Researcher: The target is glucose-inhibited division protein B from an unclassified Veillonella. The site is a helical stretch and a neighbouring strand, and the binder is a nanobody.

Target sequence: MGLHKVTTLHGRAEDISHDSAHREAYDLVTSRAVARLPVLLEWALPYVKQNGYMVALKGAAYEEEMAEASKALKILKGSIEQVKPVQLPTLDDKRAIIYIKKTGVTPKLYPRKPKDIKTKPLV

Starting nanobody: QVQLQESGGGLVQAGGSLRLSCAASGNTDSIIGMGWYRQAPGKEREFVAGILEEFTLYADSVKGRFTISRDNAKNTVYLQMNSLKPEDTAVYYCAARLEENLDKYWGQGTQVTVSS

Modeller: Every structure and binding effect here is a computed estimate, plausible but unmeasured. Numbering is sequential along each chain, with no antibody scheme.

Researcher: What does Phe55 to Arg, in the binder's CDR2, do?

Modeller: It makes a better predicted binder and becomes the running best. Phe55 lies against the target's Met66, Ile80 and Val83, whereas arginine touches only Met66. The contacts alone don't explain the gain.

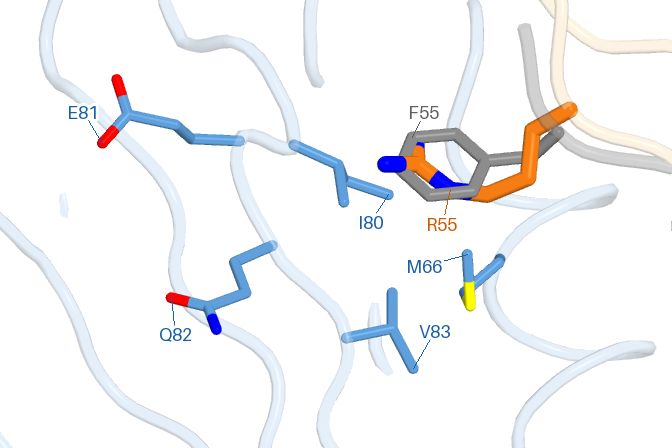
Phe55 to Arg, old side chain gray and new orange, with target residues including Met66, Ile80 and Val83 in blue. These views use one predicted model apiece and draw its polar contacts as dashes; some don't hold up in repeat predictions, and the text doesn't count them.

Researcher: And adding Gly33 to Phe in CDR1, with Glu54 to Arg in CDR2?

Modeller: This candidate comes out ahead in the prediction, and both changes join the running best. Phe33 reaches the target's Ala67, where glycine had no stable contact; neither residue at 54 has a steady partner. The binder's Glu53 also gains a salt bridge to target Lys74, and Arg55 a hydrogen bond to the target's Ile80 backbone. The ring may fill a gap, but neither change can be credited alone.

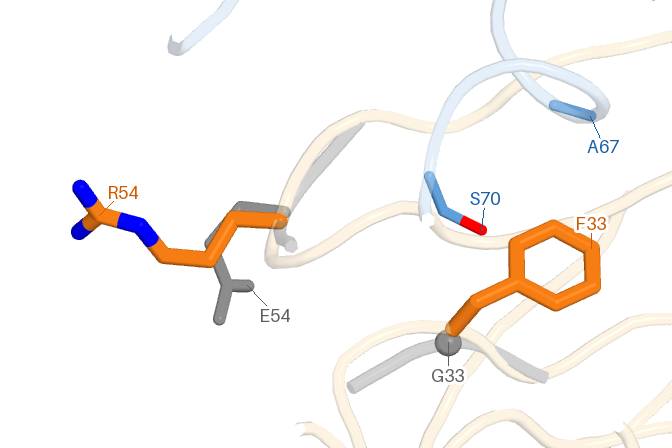
Gly33 to Phe and Glu54 to Arg, with target Ala67 and Ser70.

Researcher: What about Ile32 to Arg in CDR1?

Modeller: It is far less likely to bind, by the model. Ile32 rests against the target's Lys74, and with arginine no reliable pose emerges. A nonpolar contact with the lysine's hydrocarbon stem may be what is lost.

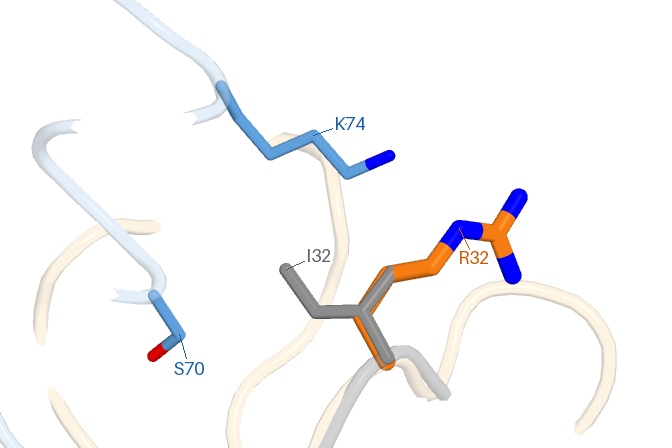
Ile32 to Arg, overlaid on the earlier pose beside target Ser70 and Lys74.

Researcher: Ile32 to Lys together with Phe33 to Val?

Modeller: The predicted effect is strongly negative. The old residues touch target Lys74 and Ala67 respectively, and the candidate cannot be placed with confidence. Added charge, a smaller side chain at 33, or both could be responsible.

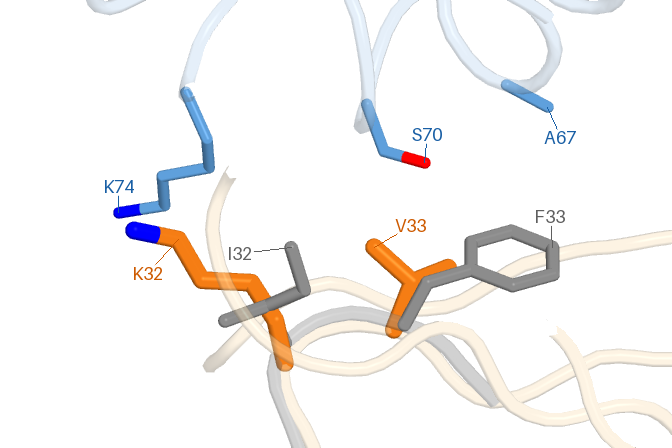
Ile32 to Lys and Phe33 to Val on the earlier pose, with target Ala67, Ser70 and Lys74.

Researcher: How does Leu52 to His, in CDR2, fare?

Modeller: It is predicted to bind more weakly. Both side chains touch target Ser70, but the binder's Glu53 trades its salt bridge with Lys74 for a hydrogen bond to target Ser79, while the binder's Glu99 settles against Lys74. Those new contacts may not repay the lost charge pair.

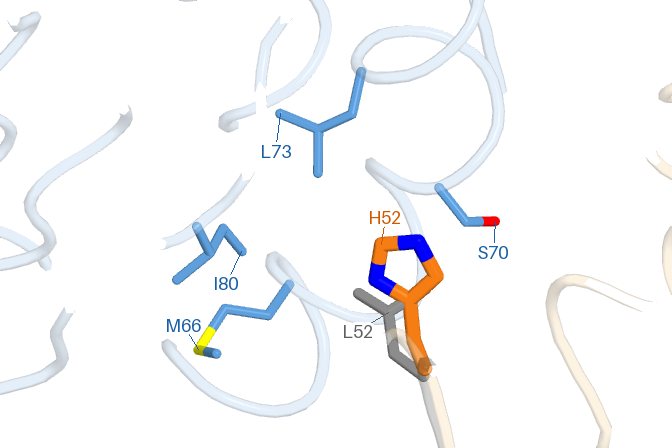
Leu52 to His, with target Met66, Ser70, Leu73 and Ile80.

Researcher: Suppose we combine Ile32 to Asp and Leu52 to Ile.

Modeller: That is a much poorer predicted binder. The original residues meet target Lys74 and Ser70; the new pair yields no trustworthy pose. Aspartate might seem a natural partner for lysine, but opposite charge is apparently insufficient here, although the change at 52 may share the blame.

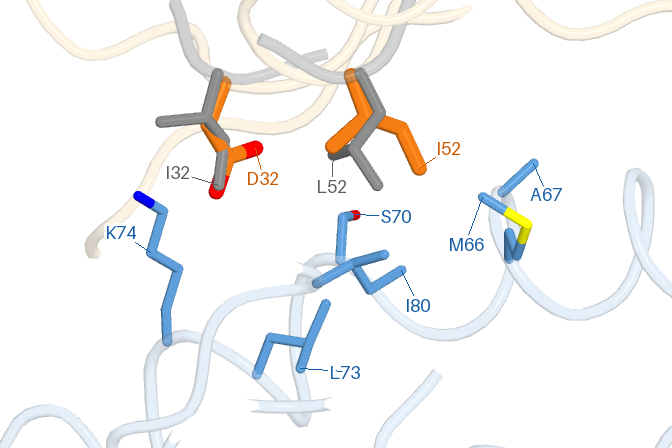
Ile32 to Asp and Leu52 to Ile, with target residues including Ser70 and Lys74.

Researcher: In CDR3, what happens with Arg97 to Glu?

Modeller: The candidate falls far behind in the prediction. Arg97 lies along the target's Ser70 and Lys71 and hydrogen-bonds to Ser70 and the Val123 backbone. Glutamate is shorter and cannot donate such bonds, which may be why the model finds no dependable arrangement.

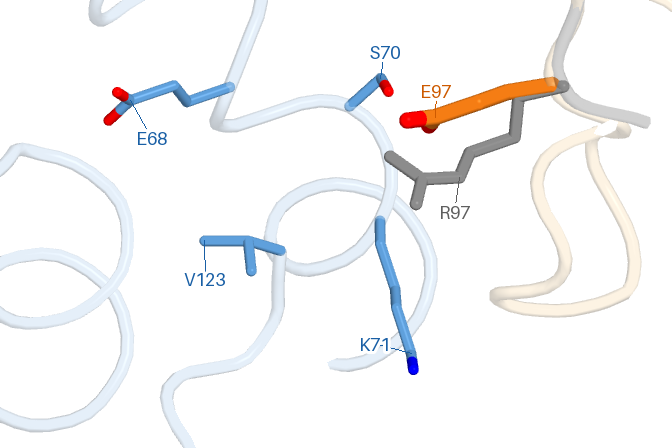
Arg97 to Glu on the earlier pose, with target Glu68, Ser70, Lys71 and Val123.

Researcher: And Arg54 to Glu with Arg55 to Lys?

Modeller: The predicted effect is negative. Position 54 still has no lasting contact. Lys55 keeps arginine's bond to the target's Ile80 backbone and its contact with Val83, and also leans on Ile80. Nothing in these contacts accounts for the decline.

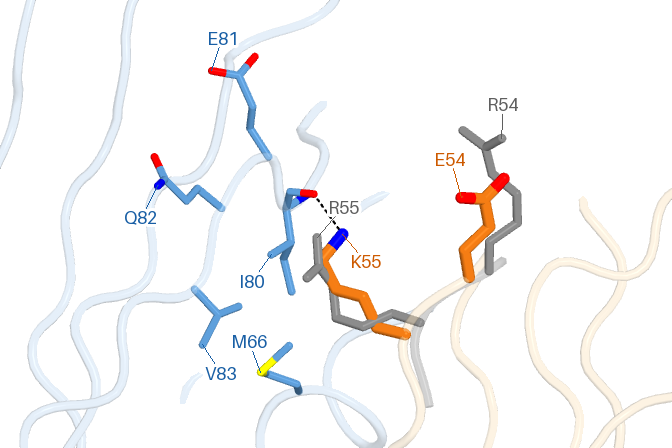
Arg54 to Glu and Arg55 to Lys, with target residues including Ile80 and Val83.

Researcher: What of Leu102 to Thr in CDR3?

Modeller: It is predicted to bind far more weakly. Leucine nestles against target Lys71, Lys74 and Ile75, while threonine only grazes target Ala60 in a shifted pose. The binder's Ile32 and Glu53 lose Lys74, and Arg55 loses its backbone bond. Leucine's nonpolar bulk probably anchors the binder on the helix.

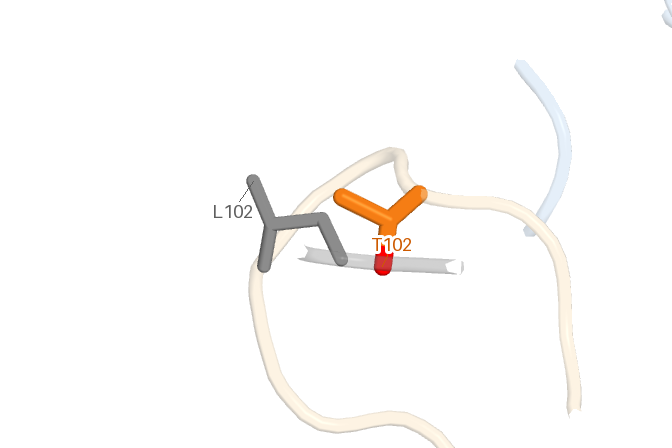
Leu102 to Thr, with the old binder superimposed on the new pose.

Researcher: Tyr58 to His in CDR2, along with Arg97 to Ala?

Modeller: By the model, this pair is much less likely to bind. The binder sits differently: Tyr58's backbone bond to target Glu63 gives way to His58 brushing target Asp27, and Ala97 keeps none of arginine's contacts. Losing arginine is a plausible cause, though it isn't isolated here.

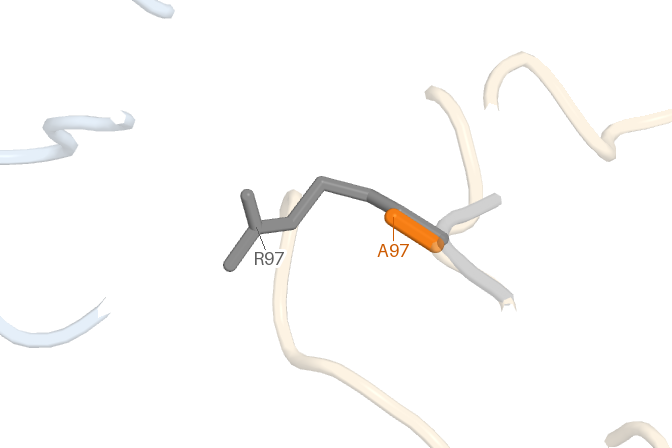
Arg97 to Ala, with the old binder laid over the new pose.

Researcher: How about Glu53 to Leu and Arg55 to Lys, both in CDR2?

Modeller: They come out far behind in the prediction. Glu53 pairs with target Lys74 and Arg55 holds the strand at Ile80 and Val83, but the candidate has no convincing pose. Leucine cannot form a salt bridge, which may matter, though the lysine could contribute too.

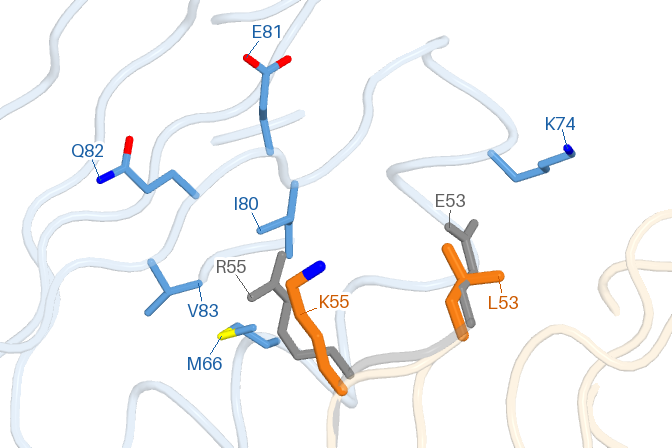
Glu53 to Leu and Arg55 to Lys, with target residues including Lys74, Ile80 and Val83.

Researcher: What does Arg55 to Tyr give?

Modeller: Predicted binding is about the same, so the running best keeps arginine. Tyrosine covers target Met66, Ile80 and Val83, and bonds to the backbone of Glu81 instead of Ile80. The binder's Arg54 also bonds to the Glu81 backbone, while Glu53 loses its salt bridge. Gains and losses seem to cancel.

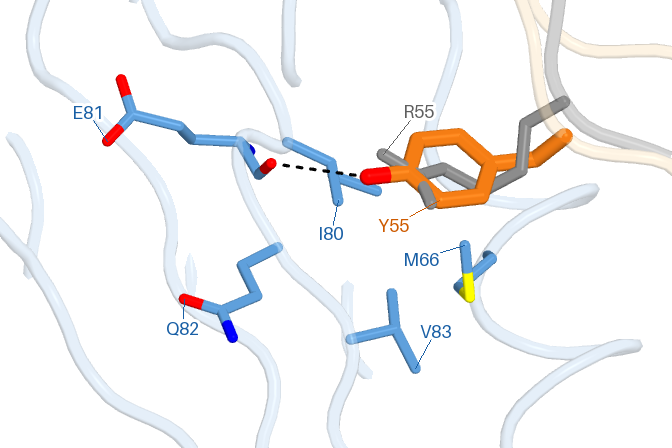
Arg55 to Tyr, with target Met66 and the strand from Ile80 to Val83.

Researcher: And Ile32 to Gln?

Modeller: It makes a far poorer predicted binder. The contact with target Lys74 disappears, glutamine finds no regular partner, and the binder adopts another pose. Because glutamine is neutral, the trouble at 32 seems to extend beyond charge to polarity generally.

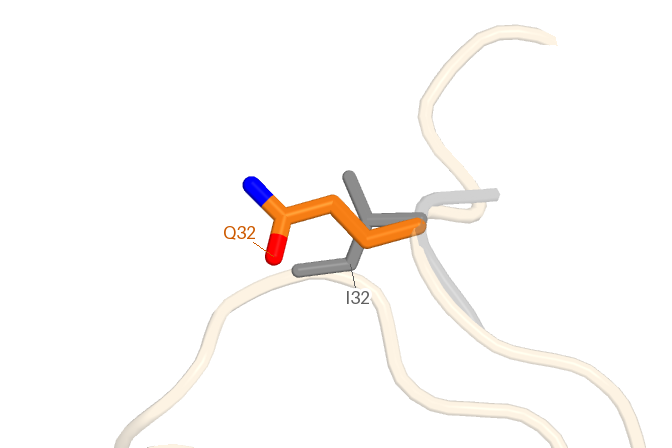
Ile32 to Gln, with the old binder overlaid on the new pose.

Researcher: What about Tyr58 to Arg?

Modeller: The prediction is essentially level, and Tyr58 stays. Either residue bonds to target Glu63 through its own backbone, so the side chain probably matters little.

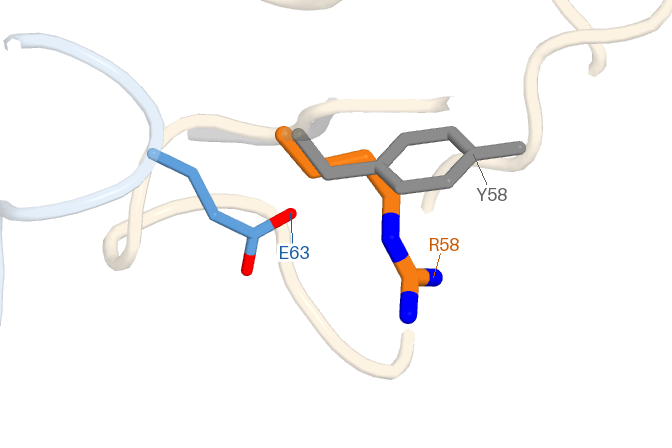
Tyr58 to Arg beside target Glu63.

Researcher: Leu52 to Pro?

Modeller: The predicted effect is large and negative. Proline gives up leucine's contact with target Ser70, the binder's Arg97 stops nestling against that serine, and Glu53 loses its salt bridge. In exchange, Arg55 touches target Met66 and Glu99 pairs with target Lys74. Proline's constrained backbone may distort CDR2.

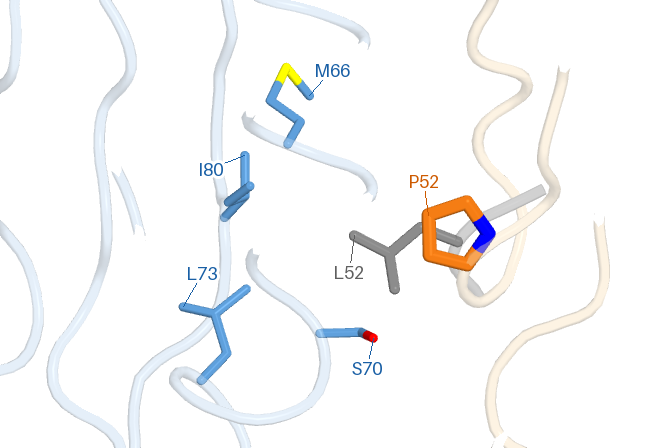
Leu52 to Pro, with target Met66, Ser70, Leu73 and Ile80.

Researcher: How does Ile32 to Phe compare?

Modeller: It is about as likely to bind, by the model, and Ile32 is retained. The ring keeps the contact with target Lys74 and adds Ser70. The binder's Glu99 gains a salt bridge to Lys74, while Arg55 loses its backbone bond and Arg97 its packing against Ser70. This suggests that nonpolar character matters more than exact shape at 32.

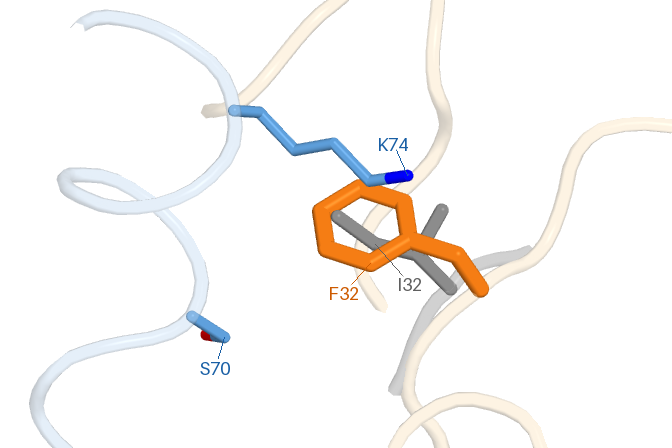
Ile32 to Phe beside target Ser70 and Lys74.

Researcher: And Arg55 to Ser with Leu57 to Gly, in CDR2?

Modeller: The candidate is predicted to bind much more weakly, and its placement is uncertain. Arg55 reaches the target's Ile80 and Val83, and Leu57 covers its Glu63, Met66 and Ala67. Such small replacements probably leave both patches bare, but their effects can't be separated.

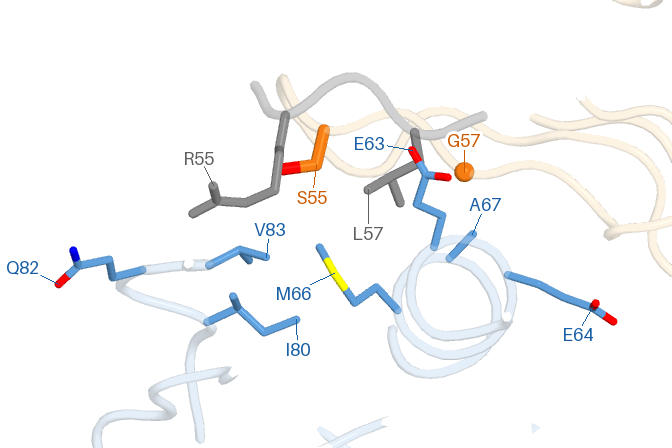
Arg55 to Ser and Leu57 to Gly, with target residues including Glu63, Met66, Ala67, Ile80 and Val83.

Researcher: Which design is best overall?

Modeller: The one carrying Gly33 to Phe, Glu54 to Arg and Phe55 to Arg. It is a far better predicted binder than the start, with a confidently modelled interface.

Its sequence: QVQLQESGGGLVQAGGSLRLSCAASGNTDSIIFMGWYRQAPGKEREFVAGILERRTLYADSVKGRFTISRDNAKNTVYLQMNSLKPEDTAVYYCAARLEENLDKYWGQGTQVTVSS

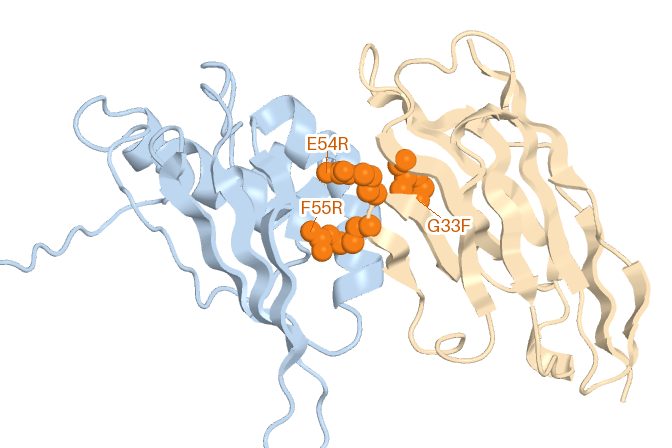
The whole final complex, target pale blue and binder pale orange, with side chains that differ from the start as orange spheres.

Researcher: So what does this target want from a binder?

Modeller: The predictions favor nonpolar side chains along the target's helix: Ile or Phe at binder position 32 against Lys74, Leu102 against Lys71, Lys74 and Ile75, and Leu52 against Ser70. The binder's Phe33, Phe47 and Leu57 cover the area around target Ala67, though no candidate isolates their contributions.

Polar contacts complete the interface. The binder's Arg97 offers a long hydrogen-bond donor to target Ser70 and Val123, and its Glu53, Asp60 and Lys63 pair with target Lys74, Lys94 and Glu63 respectively. Position 55 does best with Arg or Tyr, both able to bond to the strand's backbone, and 58 accepts either too.

The predictions argue against polar or charged residues at 32, His or Pro at 52, Glu at 97, Thr at 102, and shrinking 55 and 57 together.